Antibody Fv design against a Planctomycetaceae pentapeptide repeat protein

The target is a pentapeptide repeat protein from Planctomycetaceae, or possibly one domain of it. The site is a patch of loops that mixes charged, polar and hydrophobic side chains. Every structure and binding outcome described here is a computational prediction, not a measurement.

Target sequence: MNDDIDGEELLRRYSNGERVFVGVCLADGSVLEGANLQGTTFQDGFFSDIDARRTNLQGVTFRNMNLKCTDFRGADLTDAVFENVLIEHAAFKGAVVTNTVFTGMMFHGQEIKGFRPDEWDWDDSPA

Starting Fv: VH: EVQLVESGGGLVQPGGSLRLSCAASGFTFSKYWMSWVRQAPGKGLEWVSVISLRENTDYADSVKGRFTISRHNSKNTLYLQMNSLRAEDTAVYYCARDDKRLDVWGQGTTVTVSS VL: DIVMTQSPSFLSASVGDRVTITCRASQGIFILLAWYQQKPGKAPKLLIYANSKLESGVPSRFSGSGSGTEFTLTISSLQPEDFATYYCQQAFLGSSDTFGQGTKLEIK

The predicted pose of the binder on its target:
Amino acid sequence: MNDDIDGEELLRRYSNGERVFVGVCLADGSVLEGANLQGTTFQDGFFSDIDARRTNLQGVTFRNMNLKCTDFRGADLTDAVFENVLIEHAAFKGAVVTNTVFTGMMFHGQEIKGFRPDEWDWDDSPA
Amino acid sequence: EVQLVESGGGLVQPGGSLRLSCAASGFTFSKYWMSWVRQAPGKGLEWVSVISLRENTDYADSVKGRFTISRHNSKNTLYLQMNSLRAEDTAVYYCARDDKRLDVWGQGTTVTVSS
Amino acid sequence: DIVMTQSPSFLSASVGDRVTITCRASQGIFILLAWYQQKPGKAPKLLIYANSKLESGVPSRFSGSGSGTEFTLTISSLQPEDFATYYCQQAFLGSSDTFGQGTKLEIK
């Protein structure tokens, strides 16, 4: 069952110990800048148009997620897993990507081969 | 009452241009993604274009390079600039509010491309 | 490109019948699905979003189910006002979404 929540509600549930969010549709335009969401799994939902700058996302999993237009610049994605995600107009420049796994990074229905997070910014498209 | 009202349709020759407008009311326009969807006579729905909160845009391959979606948030208006029109662009054009699904639709404006 | 295929394309049924319409996606990334109803000369109307959530004001005889690449719209007891064309739409991006070709439901 899908949840429609905003960023404040997400952080409240995280602070209460919740780490697995299946079918969650985070409100477009939510601001999570600087927040801690390490060790969280997001699956089968929306994390789109989110301000996630400098967010602690260590060990996060995004599986089957819409990440379009989300700003991950400066986020800590150490040990994160991205699996089958939509990334049109997302930004990753300056994110820490140590041991980060990128599989199925999708752009316009096509998988990006050789995804380069250090070069991916806002209006970039695959060359 | 949430409403979307399209305008600007008409008859145009191949190679011509038209600009469609969609007037929005009853909601905070700047907080929503907006889409255009078209329907050729006797055919199904075809997504055309979308614009996000930050004015990022995407287009169907069939119109990419010829159509431009834009918005004017202080006027609560969505636009579709259509250039280099072709006969296959003949359709009813709907604007729709896009909140992860198309939950509010206008009644459409008809574009006919014919010589 | 992702292709949404509906079946059947055409369905004839009587008032009171239970009807099912299937939508299949060509690729495995399938997060959310919406169903729309369209009557002749009218704009489409949202019925179901997020696979199974009923839009406000839509009768409870409509339901959605499915997962992966196969999804079903069910009308449990057809009413006269349900004769229309039905479209599915996969909502992976909200911006690159594709519609099925439609299922026309007519009175028998």

Binder residues are marked HC (heavy chain) or LC (light chain), and unmarked residues belong to the target. Numbering runs sequentially along each chain, without an antibody numbering scheme. In the starting model, the HC loops face D28, D49, C69 and H89, the LC loops face D44, G45, N64 and N66, and both chains reach F46 and K68. Each step is made on the current lead and compared with it, beginning with the starting Fv.

In step 1, HC R54->Y/LC L32->V lowers predicted binding sharply. HC R54, in CDR-H2, forms a salt bridge with D49 and a hydrogen bond to the C69 backbone, while LC L32, in CDR-L1, rests against F46. The variant cannot be placed reliably on the target, so its contacts are unknown. Tyrosine cannot supply the charge that pairs with D49, which is a plausible cost, though the valine may also contribute. The starting Fv remains the current lead.

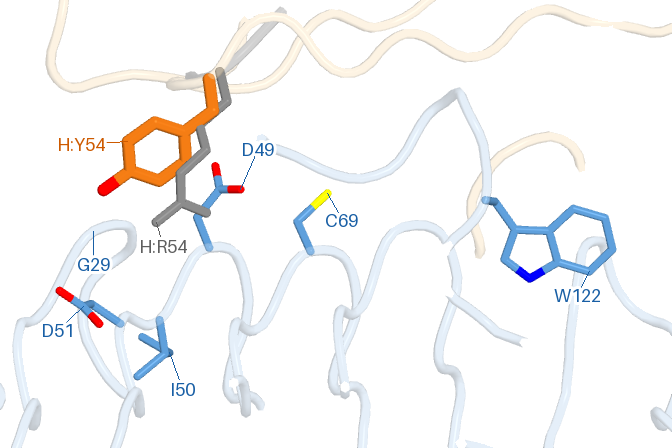
HC R54->Y near D49, D51 and C69, with the old side chain in gray, the new one in orange and target residues in blue. Each close-up shows one of several predicted models, with close polar atoms joined by dashes; the description keeps to bonds found in a majority of the models.

If LC L32->K/LC K53->E is applied in step 2, binding is predicted to go down. The model settles on no dependable arrangement. Lysine puts a charge where leucine met the F46 ring, and glutamate reverses the charge of a CDR-L2 residue that grazes the acidic D4. Either could be unfavorable, and neither is kept.

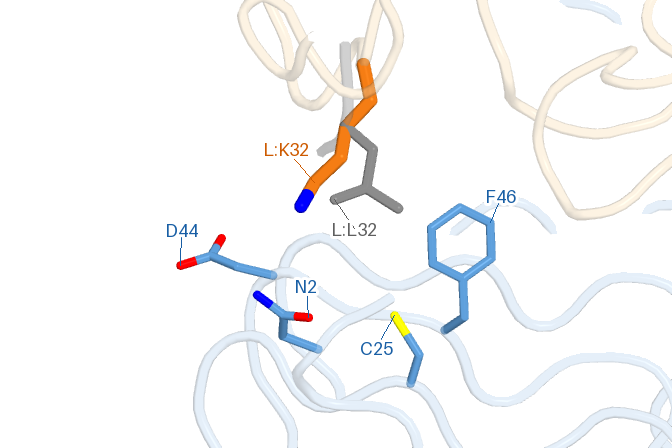
LC L32->K beside C25, D44 and F46.

Step 3 modifies the binder through LC I31->N/LC L93->Q, and its predicted affinity falls. LC I31, in CDR-L1, lies across D44, G45, N64 and M65, and LC L93, in CDR-L3, leans on K68. Both become polar amides, which are harder to bury without hydrogen-bond partners. Lost hydrophobic contact is a reasonable guess, but the variant's position is too uncertain to confirm it. The current lead stands.

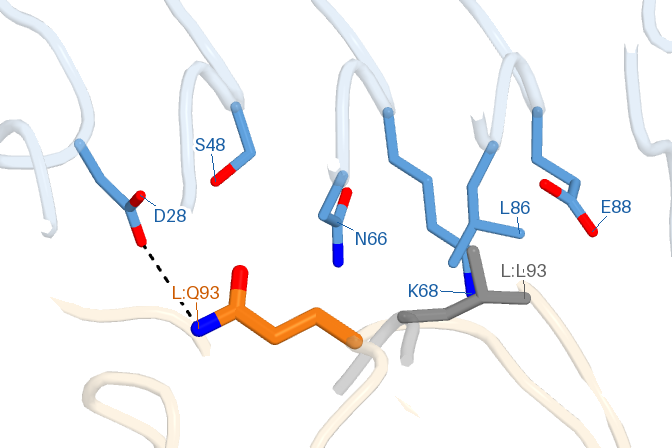
LC L93->Q among N66, K68, L86 and E88.

In step 4, the LC F92->I/LC S95->V variant's predicted binding parallels that of the current lead. In CDR-L3, LC F92 has a backbone hydrogen bond to N66, whereas isoleucine only brushes N66, K68 and L86. Valine trades the serine's faint contact with K68 for packing against H108. Elsewhere LC K53 gains N2, while LC I29 loses N84 and LC I31 loses D44. The gains and losses appear to cancel, and the pair is not adopted.

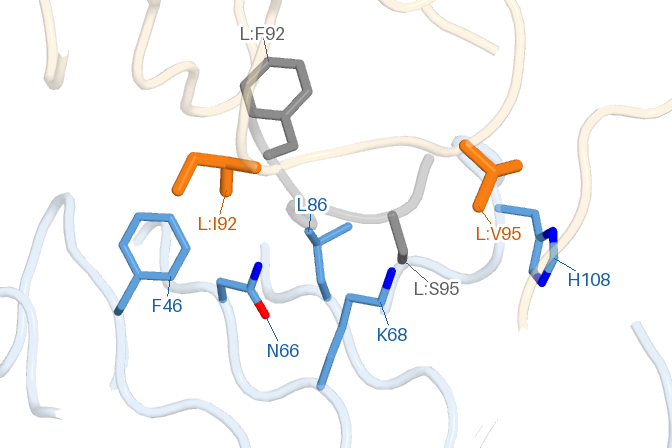
LC F92->I/LC S95->V with N66, K68, L86 and H108.

Under LC I31->V/LC A91->Y in step 5, predicted affinity goes down steeply. No trustworthy complex emerges. Valine stays hydrophobic but offers less surface to the patch around D44 and G45. LC A91, in CDR-L3, only skims F46 and N66, and there may be no room there for a tyrosine ring. The two effects cannot be separated, and both mutations are dropped.

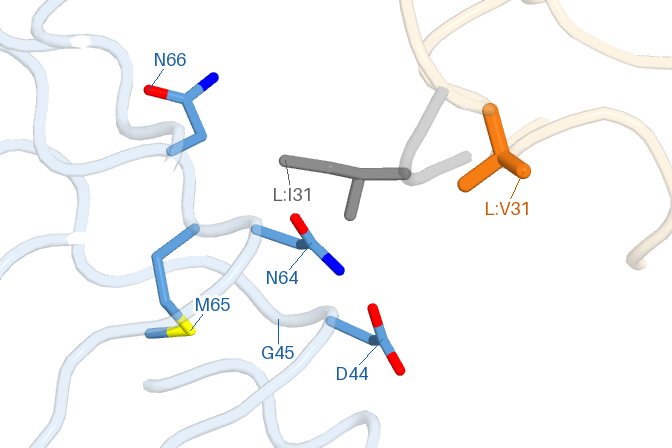
LC I31->V facing D44, G45, N64 and M65.

If HC L53->M/LC Y49->T is engineered into the binder in step 6, the target is expected to find it a much looser partner. HC L53, in CDR-H2, sits against D28 and D49, and the framework residue LC Y49 just reaches D4. The variant has no convincing placement. Methionine is hydrophobic but unbranched and may fit less well, while threonine removes a ring that could support nearby loops. The starting Fv is still the current lead.

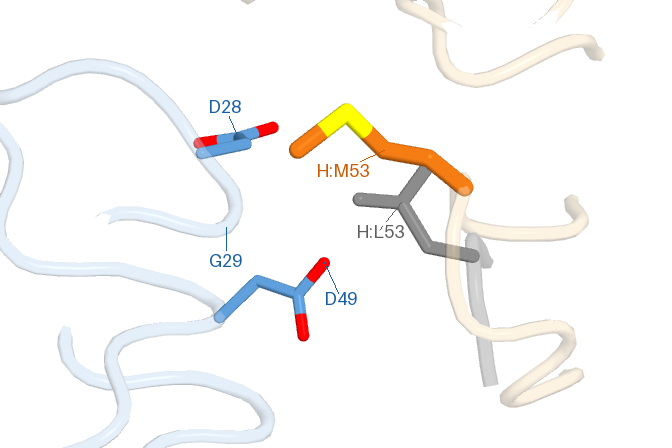
HC L53->M next to D28, G29 and D49.

In step 7, HC N56->H/LC L32->G raises predicted binding. In CDR-H2, histidine meets the same residues as the asparagine, C69 and H89, but presents a flat ring to them. Glycine gives up the leucine's contact with F46 and makes no consistent contact of its own, while LC K53 picks up N2. The contacts do not clearly explain the gain, although they show that the leucine is dispensable in this pairing. This variant becomes the current lead.

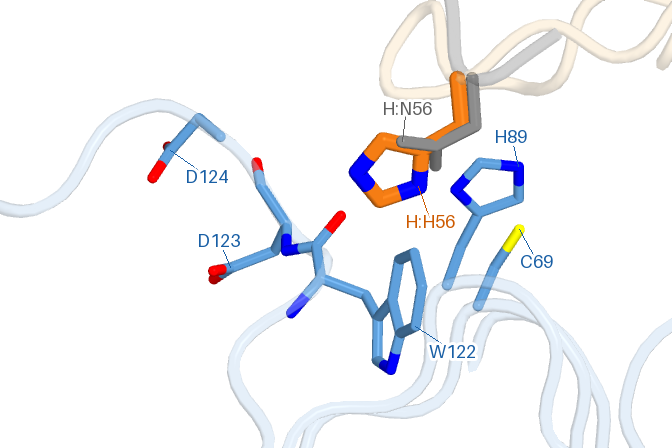
HC N56->H near C69, H89 and W122.

If HC H56->F/LC G94->S is applied in step 8, binding is predicted to go up. Phenylalanine keeps C69 and H89 and also reaches W122, so a larger, less polar ring seems to suit this partly aromatic surface. In CDR-L3, the glycine lightly touches K68 and H108, and the serine only K68. LC K53 also exchanges its N2 contact for a salt bridge with D3. Credit cannot be assigned to either mutation alone, and both enter the current lead.

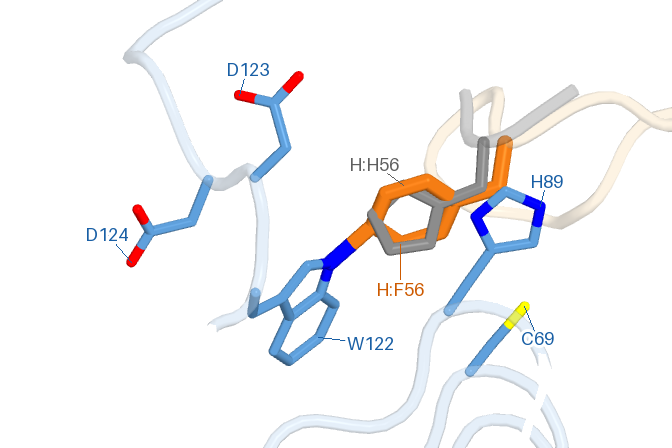
HC H56->F near C69, H89 and W122.

Step 9 modifies the binder through HC L53->F/LC L93->F, and its modelled affinity falls. In the current lead, HC L53 contacts D28 and D49 and makes a backbone hydrogen bond to D49. Phenylalanine touches G29 and D49 instead, without that bond, which suggests that the ring displaces the loop. LC position 93 now lies against L86 with either side chain. CDR-L1 gains contacts with G23, D44 and G45, but the salt bridge from LC K53 to D3 disappears. Neither mutation is carried forward.

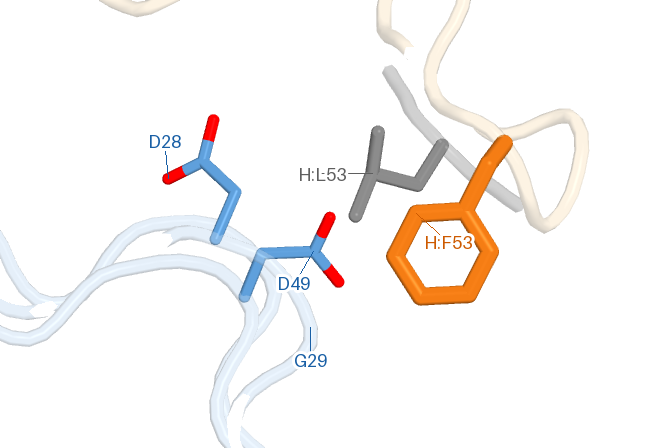
HC L53->F beside D28, G29 and D49.

In step 10, the HC L53->Q/LC F30->M variant is predicted to underperform the current lead by a wide margin. Glutamine retains contact with D49 but loses D28 and the backbone hydrogen bond, and HC W33, in CDR-H1, loses its hydrogen bond to D28. In CDR-L1, methionine extends the phenylalanine's contacts with N64 and N84 to V85 and L86, and LC I31 gains G45. A broader LC footprint apparently does not make up for a weaker hold on D28 and D49. The current lead is unchanged.

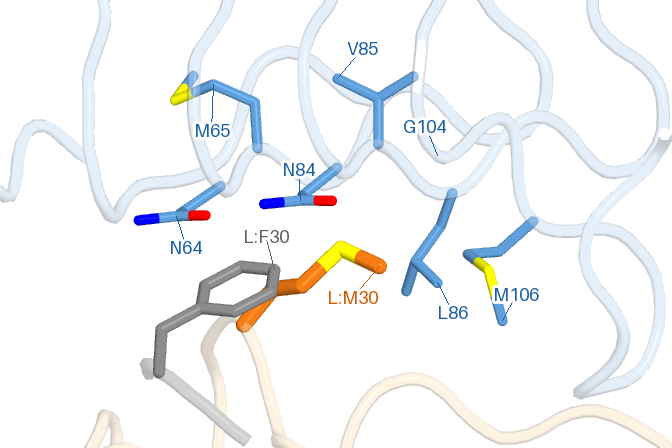
LC F30->M with N64, N84, V85 and L86.

Under HC S52->R/LC F92->V in step 11, computed affinity goes down. HC S52, in CDR-H2, is only marginally in contact with D49 and C69, and the much longer arginine lies against C69 and H89. LC F92 here covers N66 and L86, of which valine keeps only L86. HC W33 leaves D28 for K68, and HC L53 loses its hydrogen bond to D49. The binder seems to shift on the site, and new LC contacts with V85 and G109 do not appear to compensate. The pair is discarded.

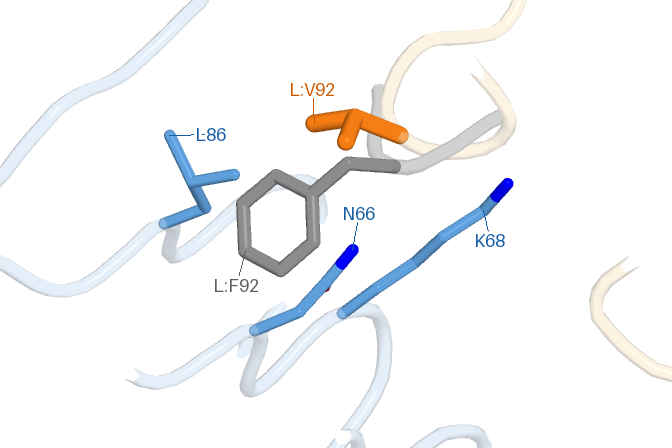
LC F92->V near N66, K68 and L86, with the old binder laid onto the new pose.

If HC T57->A/HC K100->H is engineered into the binder in step 12, the target is expected to find it a tighter partner. Position 57, in CDR-H2, goes from a backbone hydrogen bond with H89 to a glancing contact. In CDR-H3, HC K100 lies against C25 and F46, hydrogen-bonds to the L26 backbone and forms a salt bridge with D28. Histidine keeps C25 and F46, loses the L26 bond and meets D28 with a hydrogen bond, while LC I31 gains G45. These changes do not obviously amount to a gain, though a compact ring may be easier to bury beside F46 than a flexible, charged chain. Both mutations join the current lead.

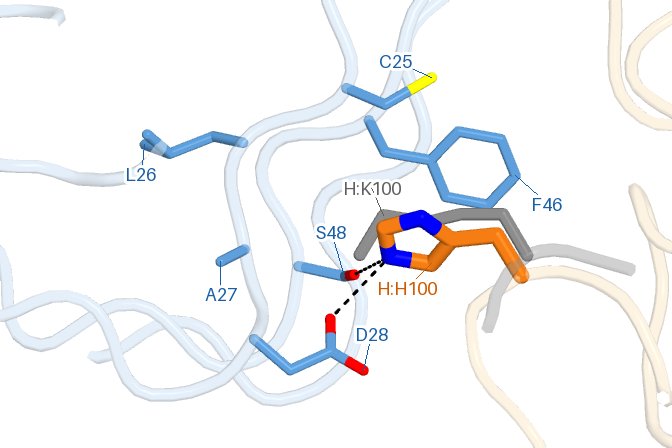
HC K100->H among C25, L26, D28 and F46.

In step 13, HC F56->L/LC S94->I lowers predicted binding sharply. In the current lead, HC F56 spans C69, H89 and P126, while leucine reaches H89 and W122 and misses C69. LC S94 now hydrogen-bonds to K68, which isoleucine can touch but has no hydroxyl to bond with. HC D58 also loses its salt bridge to K68, and HC W33 again moves from D28 to K68, while LC S95 gains H108. The disruption of these polar contacts probably matters, and the variant is set aside.

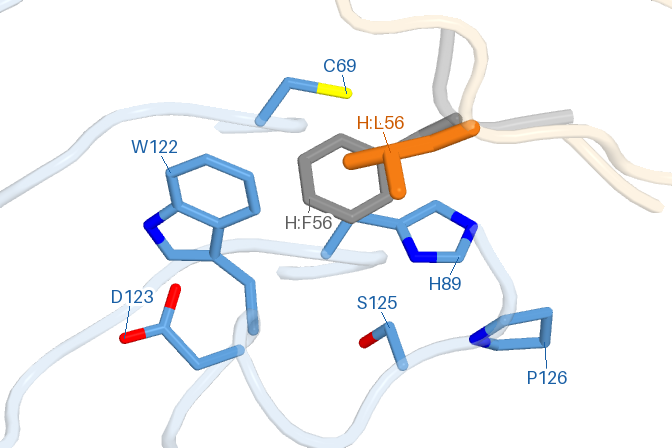
HC F56->L near C69, H89, W122 and P126.

If HC L53->S/LC I31->K is applied in step 14, binding is predicted to go down a long way. The model finds no reliable fit. Serine is probably too small to cover D28 and D49 as leucine does. Lysine might seem a match for D44, but LC I31 also covers G45 and F46, where a buried charge would be costly. The current lead keeps both hydrophobic residues.

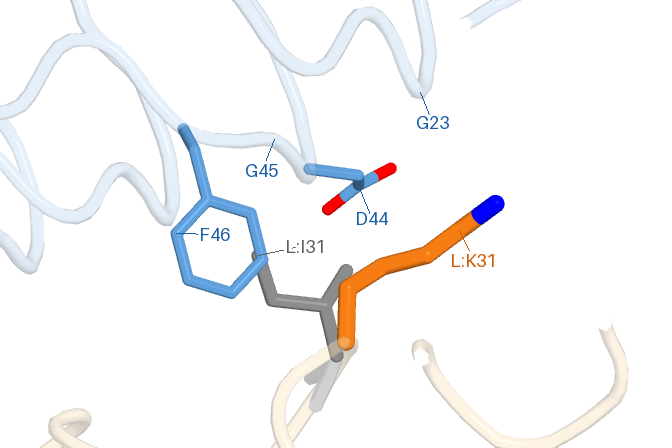
LC I31->K facing G23, D44, G45 and F46.

Step 15 modifies the binder through HC D58->Q/LC S94->L, and its predicted affinity falls steeply. HC D58, in CDR-H2, forms a salt bridge with K68 and a hydrogen bond to H89, and LC S94 also bonds to K68. Removing the charge and the hydroxyl together plausibly leaves that lysine poorly paired, although the variant cannot be positioned well enough to check. Neither mutation is kept.

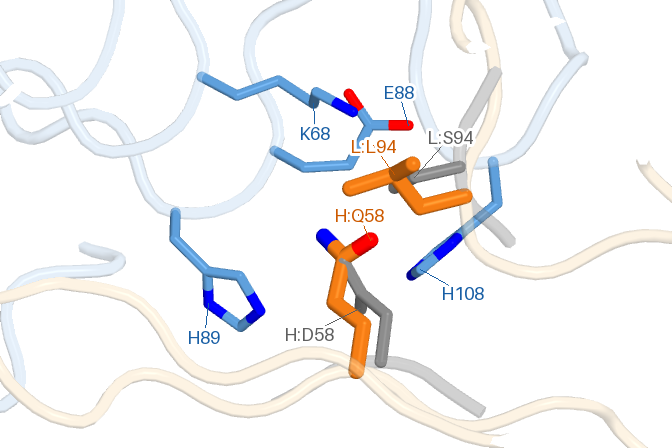
HC D58->Q/LC S94->L around K68, E88, H89 and H108.

The best design overall is the one from step 12, which carries HC N56->F/HC T57->A/HC K100->H/LC L32->G/LC G94->S. It is predicted to bind far better than the starting Fv, and its interface is modelled with confidence.

Final Fv: VH: EVQLVESGGGLVQPGGSLRLSCAASGFTFSKYWMSWVRQAPGKGLEWVSVISLREFADYADSVKGRFTISRHNSKNTLYLQMNSLRAEDTAVYYCARDDHRLDVWGQGTTVTVSS VL: DIVMTQSPSFLSASVGDRVTITCRASQGIFIGLAWYQQKPGKAPKLLIYANSKLESGVPSRFSGSGSGTEFTLTISSLQPEDFATYYCQQAFLSSSDTFGQGTKLEIK

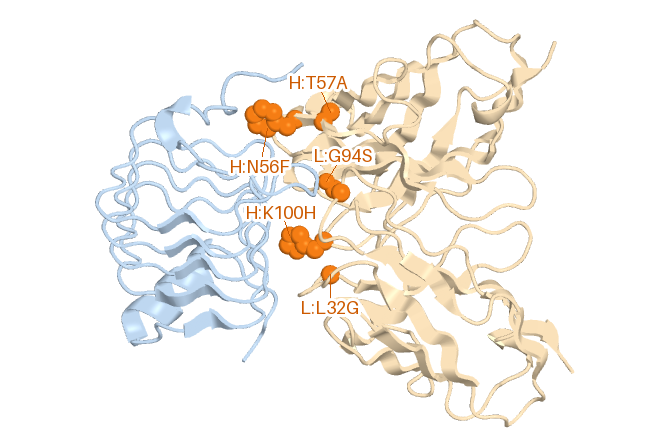
The final complex, with the target in pale blue, the binder in pale orange and the side chains that differ from the start as orange spheres.

The predictions favor a binder that holds D28 and D49 with tryptophan at HC 33 and leucine at HC 53, and meets C25, F46 and D28 with histidine at HC 100. They favor an aromatic ring at HC 56, with phenylalanine lying over C69 and H89, and polar partners for K68 in the form of aspartate at HC 58 and serine at LC 94. Hydrophobic side chains complete the interface, with LC I31 over D44, G45 and F46, LC F30 against N64, and LC F92 and LC L93 against L86. At the edges, HC R54 ends up paired with D71 and LC K53 with D3, while LC 32 and HC 57 can be small. Like charges remain close between HC D99 and D28 and between HC R54 and R73, and neither has been tested in isolation.

The predictions disfavor replacing HC L53 or LC I31, even with other hydrophobic residues, as well as bulky side chains at HC 52 or LC 91 and aliphatic ones at LC 94. They also disfavor extra peripheral contacts that come at the expense of the bonds to D28, D49 or K68. Because every step changes a pair of residues, these preferences are inferences, best supported where the same pattern recurs with different partner mutations.